Scientist: A cysteine on an exposed strand marks this site on the PID domain of human C-Jun-amino-terminal kinase-interacting protein 1.

The target's sequence is: SDWVDQFRVKFLGSVQVPYHKGNDVLCAAMQKIATTRRLTVHFNPPSSCVLEISVRGVKIGVKADDSQEAKGNKCSHFFQLKNISFCGYHPKNNKYFGFITKHPADHRFACHVFVSEDSTKALAESVGRAFQQFYKQFVE

The starting minibinder is: QPQPQEEKPPVLYNQLGVLKDLARQLKREMERAGGEERERLRRKYRRALREMIDLLRESIEDIEEQGRNDEESKRFLAYLRRQLDEALEEARQ

The predicted pose of the binder on its target:
């Protein structure tokens, strides 16, 4: 079926990571971003966004200021599922979620980290279902 | 030091792991089937294996192009190469 799941989260940032998968890679990225945010002395609130999950991929729609969202989600990013190698939530704090992407023309990996007021288990499971459905259709 | 992904937490999803699970399921179904159904499942199984091979080759290339020479990187590449060898052997059968 053609479905889209949506999750409201806050985007904490992205960091380059050395490997395309691994729980330790994900957790290190989350720690690095948390450390970076604590080291900035000015207030730096995370951006509210909506993650849209489907068999096509993951879209990050980042909201602009309400008074200035005259046009477009200029901060939107879209990642095809074939370019998402790993995702999950932090084992010690399930409000933190991340996924690792590989750049299609570059040999670099990045981890994109998010936080929610609620558990991100449903979000991770939605991405997992998208992976499963994508590859099941791929082999058909 | 990085370890090959062990998939301990049940909510961690990875691209290769999903394909491995799919391939395993297809093989079990193929072994229980016969006739046209078996051939249909075999084609799906081989497509899953081909995609696994492609992903492993791409991942190895990406990591090698980073140019790192530490022992951690070497162990991770060795793990990926073992996974690739297993997939290639399976595809030949």
């Amino acid at each position: 079926s053609d479905w889209v799941d949506q999750f409201r989260v806050k985007f904490l940032g992205s960091v380059q990571v050395p490997y395309h998968k691994g729980n330790d890679v994900l957790c290190a990225a989350m720690q690095k971003i948390a450390t970076t945010r604590r080291l900035t002395v000015h207030f730096n609130p995370p951006s509210s966004c909506v993650l849209e999950i489907s068999v096509r991929g993951v879209k990050i729609g980042v909201k602009a200021d309400d008074s200035q969202e005259a046009k477009g989600n200029k901060c939107s990013h879209f990642f095809q599922l074939k370019n998402i190698s790993f995702c999950g939530y932090h084992p010690k704090n399930n409000k933190y979620f991340g996924f690792i992407t590989k750049h299609p023309a570059d040999h670099r990996f990045a981890c994109h980290v998010f936080v929610s007021e609620d558990s991100t288990k449903a979000l991770a499971e939605s991405v997992g279902r998208a992976f499963q459905q994508f590859y099941k259709q791929f082999v058909e | 030091q990085p370890q090959p992904q062990e998939e301990k937490p049940p909510v961690l999803y990875n691209q290769l792991g999903v394909l491995k699970d799919l391939a395993r399921q297809l093989k079990r179904e193929m072994e229980r089937a016969g006739g046209e159904e078996r051939e249909r499942l075999r084609r799906k199984y081989r497509r899953a294996l081909r995609e696994m091979i492609d992903l492993l080759r791409e991942s190895i290339e990406d990591i090698e192009e980073q140019g790192r020479n530490d022992e951690e990187s070497k162990r991770f590449l060795a793990y990926l190469r073992r996974q690739l060898d297993e997939a290639l052997e399976e595809a030949r059968q």

How do they meet?

Colleague: Binder Tyr13 pairs backbones with target Cys87. The binder's first helix lies against target Phe131 and Tyr135, while its other helices reach the target loops bearing Tyr19 and His107. Every structure and effect on binding here is calculated, not measured. Each design is compared with the template, the best binder so far.

Scientist: What do p.Leu12Gly, p.Asn14Ser and p.Ser59Pro do to the binder?

Colleague: Predicted affinity probably falls, so the template stays. On the binder's strand, Leu12 rests against target Asn23, Phe86 and Gly88, whereas glycine only grazes the surface. Binder Ser14 still meets target Phe86, and Pro59 still meets target His20. Lost packing or a proline straining the second helix could be responsible.

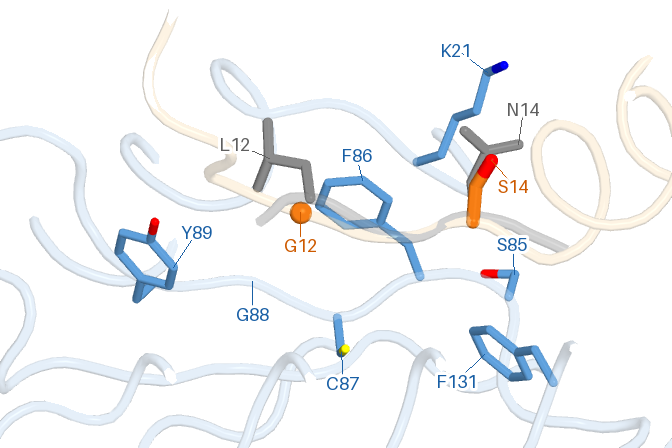
Changes p.Leu12Gly and p.Asn14Ser near target Phe86 and Gly88, with old side chains gray, new ones orange and target residues blue. Dashes in these pictures mark polar contacts in a single prediction; the discussion ignores those that don't recur across predictions.

Scientist: And p.Val11Gly, p.Lys44Met and p.Asp85Ala?

Colleague: Predicted affinity falls, and none is kept. The binder sits differently: its loop residue 11 leaves target Tyr89, and its second-helix residue 44 moves from target Val139 and Glu140 to His107. Binder position 85, in the third helix, has no lasting contact either way.

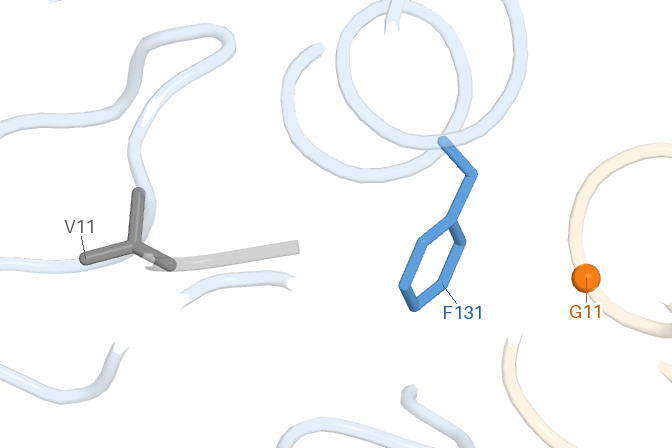
Change p.Val11Gly with target Phe131, the old binder overlaid on the new pose.

Scientist: What about p.Val11Gly alone?

Colleague: Again predicted affinity falls, and the template stands. The binder shifts, its glycine just brushing target Ser85 and Phe131. This change suffices to upset the pose, suggesting that valine against target Tyr89 helps anchor this particular template.

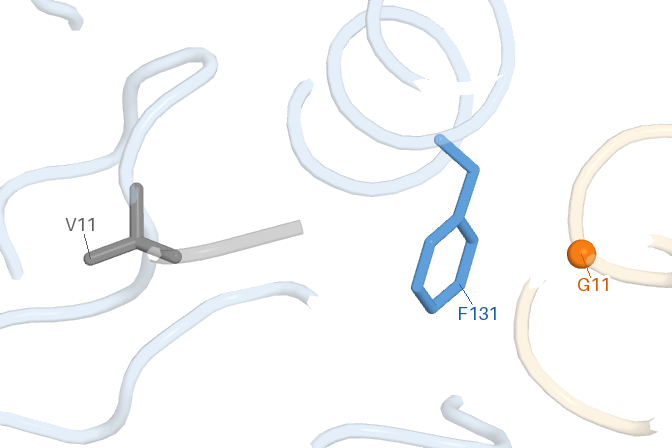
Change p.Val11Gly and target Phe131, with the old binder superimposed on the new pose.

Scientist: How does p.Asp62Thr fare?

Colleague: Predicted affinity rises, making this the template. In the binder's second helix, threonine gives up aspartate's hydrogen bond to target His107 but stays against His107 and Phe109 and adds Arg108. That packing may suit this template, without implying a general preference for threonine.

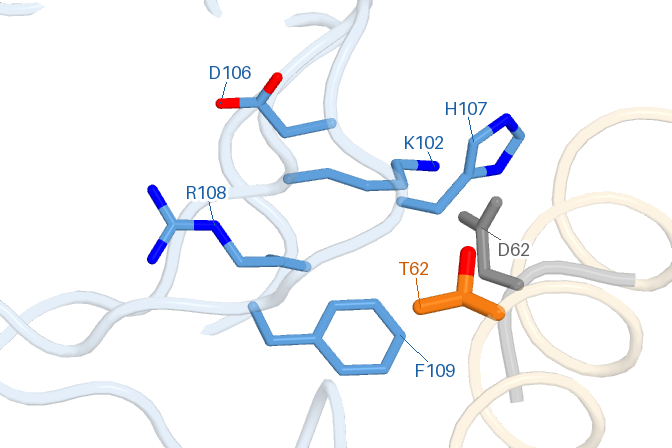
Change p.Asp62Thr beside target His107, Arg108 and Phe109.

Scientist: What follows from p.Asn14Ser, p.Glu65Ala and p.Ser73Thr?

Colleague: Predicted affinity rises, and all three carry forward. In the binder's third helix, Ser73 hardly reaches target Tyr19, but Thr73 nestles against it and hydrogen-bonds through backbone and side chain. Binder Ser14 and Ala65 retain contact with target Phe86 and His107, respectively. Threonine's hydroxyl and methyl plausibly suit a tyrosine, though its contribution is not isolated.

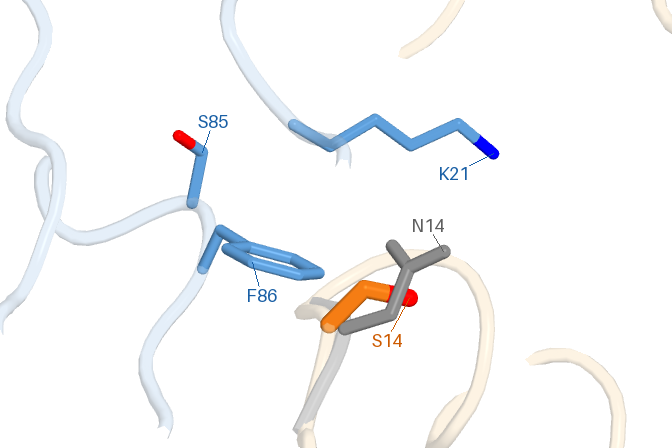
Change p.Asn14Ser near target Lys21, Ser85 and Phe86.

Scientist: Suppose the changes are p.Lys8Asp and p.Thr62Asp?

Colleague: Predicted affinity falls, so neither stays. Binder Asp62 forms a salt bridge with target Lys102 and a hydrogen bond with target His107, while binder loop position 8 has no stable partner before or after. These favorable-looking contacts do not explain the fall.

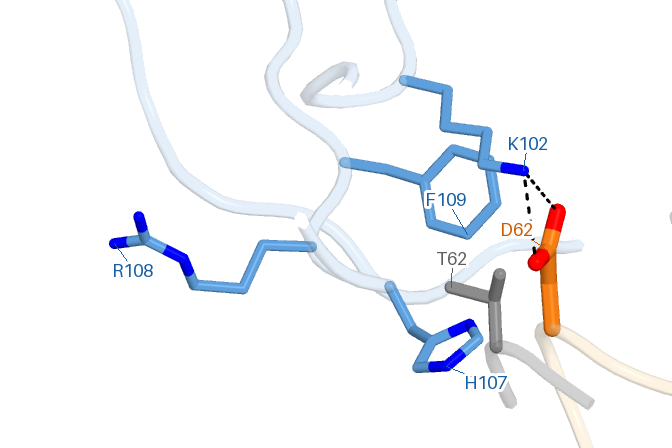
Change p.Thr62Asp among target Lys102, His107 and Phe109.

Scientist: And p.Pro10Glu, p.Glu61His and p.Thr62Leu?

Colleague: Predicted affinity holds roughly level, leaving the template in place. The larger binder Leu62 adds contact with target Lys102 and Pro104, but binder Glu10 loses proline's fit against target Tyr89 and Pro91. Binder position 61 only skims target His107 either way. Gains and losses may cancel.

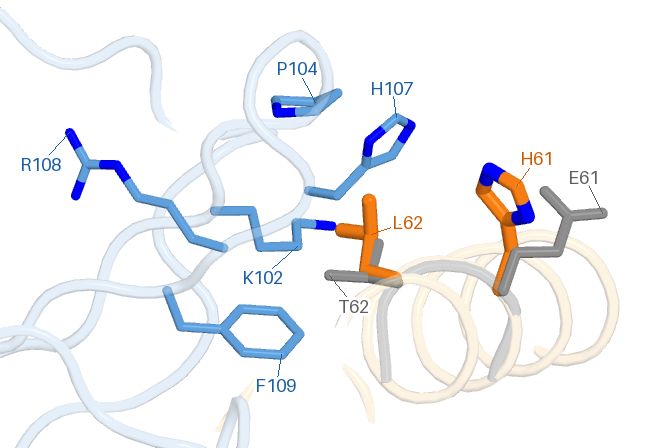
Changes p.Thr62Leu and p.Glu61His near target Lys102, Pro104 and His107.

Scientist: What happens with p.Thr62Asp and p.Thr73Ser?

Colleague: Predicted affinity falls, and the template keeps both threonines. Binder Asp62 again pairs with target Lys102, while binder Ser73 holds target Tyr19 only through a backbone hydrogen bond. That looser grip might contribute here, but the changes are not separated.

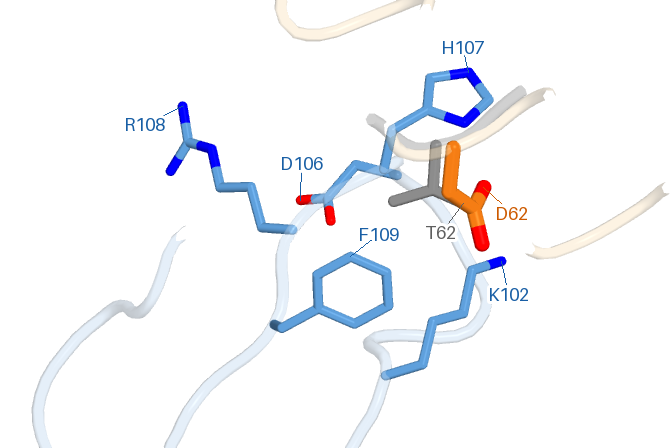
Change p.Thr62Asp beside target Lys102, Asp106 and His107.

Scientist: How about p.Leu16Gln with p.Thr62Asp?

Colleague: Predicted affinity rises slightly, and both enter the template. In the binder's first helix, Leu16 grazes target Lys21, and Gln16 grazes both that residue and target His20. Binder Asp62 bonds to target Lys102 and His107, and binder Ser59 gains a hydrogen bond to target His20. Glutamine may suit this polar edge, and aspartate's value seems to depend on the accompanying changes.

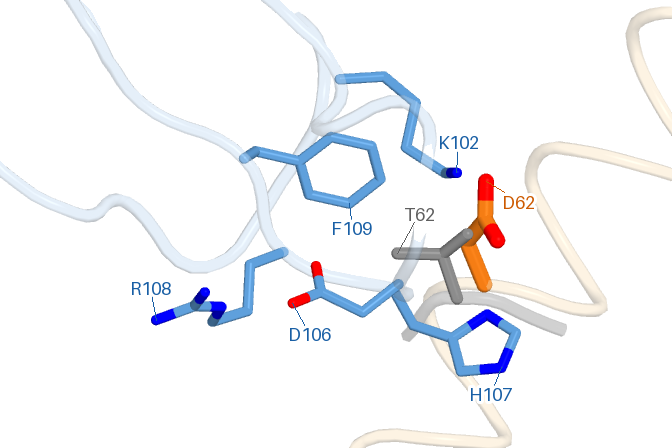
Change p.Thr62Asp with target Lys102, His107 and Phe109.

Scientist: What does p.Val11Ile do?

Colleague: Predicted affinity hardly moves, so valine remains. Isoleucine keeps contact with target Tyr89, adds a backbone hydrogen bond to it, and reaches target Lys121, Ala124 and Glu125. The wider contact brings no evident benefit.

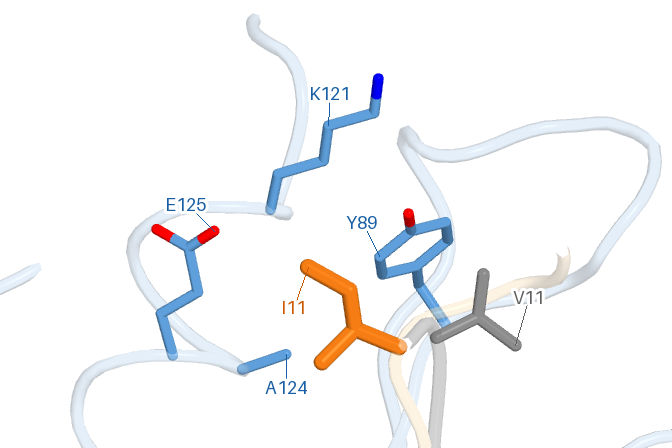
Change p.Val11Ile near target Tyr89, Lys121, Ala124 and Glu125.

Scientist: And p.Val11Gly, p.Ile63Met and p.Thr73Ser together?

Colleague: Predicted affinity is about the same, and the template is retained. Binder Gly11 trades side-chain contact with target Tyr89 for backbone pairing, and binder residue 63 moves from target Phe109 to Tyr19. Binder Ser73 loses threonine's snug fit on that tyrosine but preserves the hydrogen bonding, which may be why serine is tolerated here.

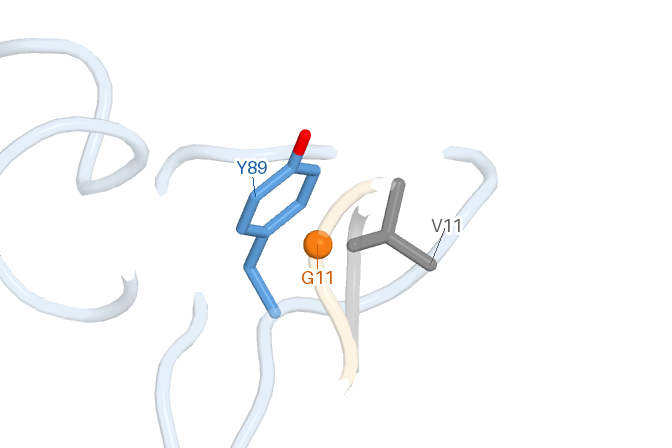
Change p.Val11Gly beside target Tyr89.

Scientist: What comes of p.Val11Gly with p.Leu12Ala?

Colleague: There is a slight rise in predicted affinity, and this design becomes the template. Binder Gly11 only brushes target Tyr89. Binder Ala12 keeps target Phe86 but releases Asn23, which binder Pro9 now meets. The contacts do not clearly explain the gain, though valine is evidently dispensable in this setting.

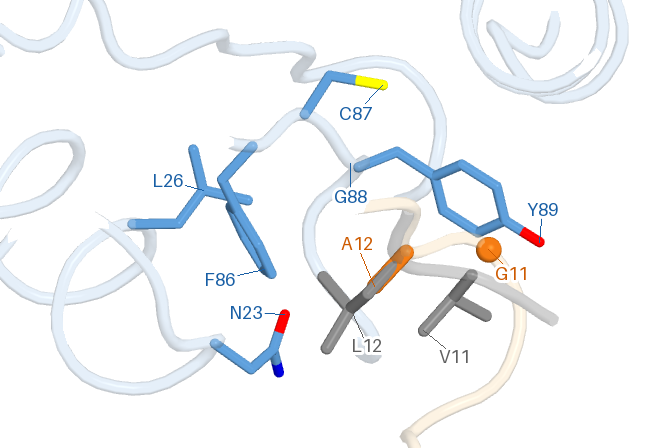
Changes p.Val11Gly and p.Leu12Ala near target Asn23, Phe86 and Tyr89.

Scientist: How does p.Gln15Thr compare?

Colleague: Predicted affinity is essentially unchanged, so glutamine stays. At the start of the binder's first helix, Gln15 hydrogen-bonds to the backbone of target Leu81, Lys82 and Ile84. Threonine loses those bonds but keeps backbone pairing with target Ser85 and contact with target Phe131 and Tyr135.

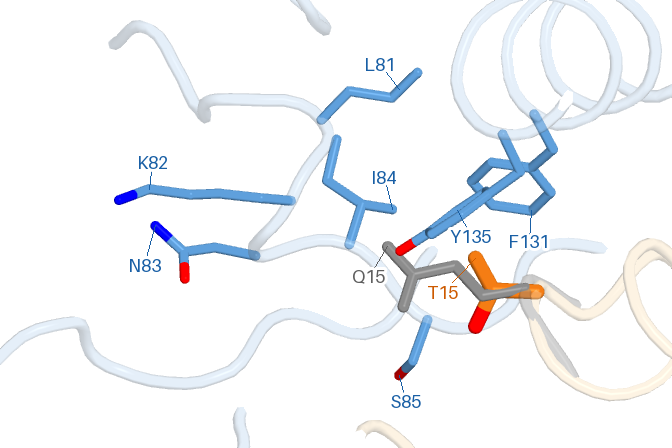
Change p.Gln15Thr among target Leu81, Lys82, Ile84 and Ser85.

Scientist: And p.Gln15Gly?

Colleague: Predicted affinity again stays about level, and the template stands. Glycine makes only glancing contact with target Ser85, Phe131 and Tyr135. Glutamine's hydrogen bonds apparently add little overall, perhaps because they replace similar bonds to water.

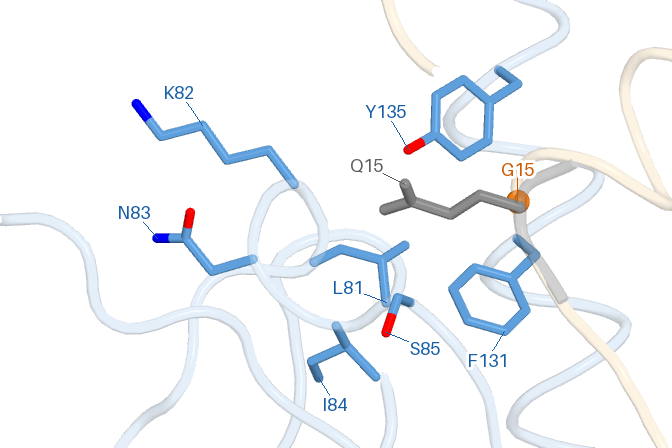
Change p.Gln15Gly near target Ser85, Phe131 and Tyr135.

Scientist: What about p.Lys44Asn and p.Tyr79Asp?

Colleague: Little happens to predicted affinity, and neither is adopted. Binder Asn44 keeps target Val139 and adds Glu140. In the binder's third helix, Asp79 loses tyrosine's packing and hydrogen bond with target Lys21. Both positions may be peripheral, or their effects may offset.

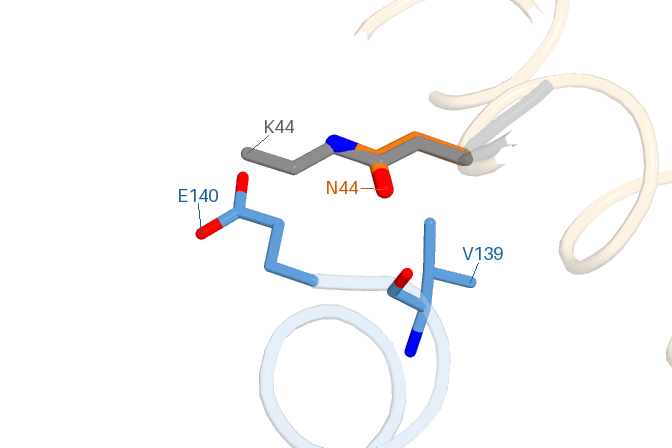
Change p.Lys44Asn beside target Val139 and Glu140.

Scientist: Which design is best overall?

Colleague: The one carrying p.Val11Gly, p.Leu12Ala, p.Asn14Ser, p.Leu16Gln, p.Glu65Ala and p.Ser73Thr, with binder Asp62 restored. Its predicted affinity is far above the start's.

Its sequence is: QPQPQEEKPPGAYSQQGVLKDLARQLKREMERAGGEERERLRRKYRRALREMIDLLRESIEDIEAQGRNDEETKRFLAYLRRQLDEALEEARQ

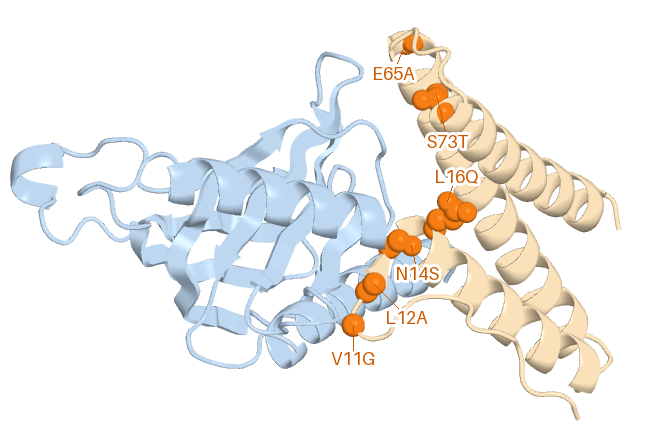
The whole final complex, target pale blue and binder pale orange, with side chains that differ from the start as orange spheres.

Scientist: So what does this target want from a binder?

Colleague: The predictions favor a strand that pairs binder Tyr13 with target Cys87, followed by hydrophobic binder Val18, Leu19 and Leu22 along the target helix bearing Phe131, Tyr135 and Val139. Those binder positions are never varied, so their importance is inferred from contacts. At target Tyr19, the favored designs offer binder Thr73, which both packs and hydrogen-bonds, beside aromatic Phe76. Against target His107 and Phe109, binder position 62 takes threonine or aspartate, depending on context.

Small side chains fit binder positions 12, 14 and 65, glutamine fits 16, and 15 is permissive. The predictions caution against glycine at binder position 11 in the starting context and, less firmly, against combining glycine at 12 with a helix proline at 59. Extra contacts alone do not ensure a rise in predicted affinity.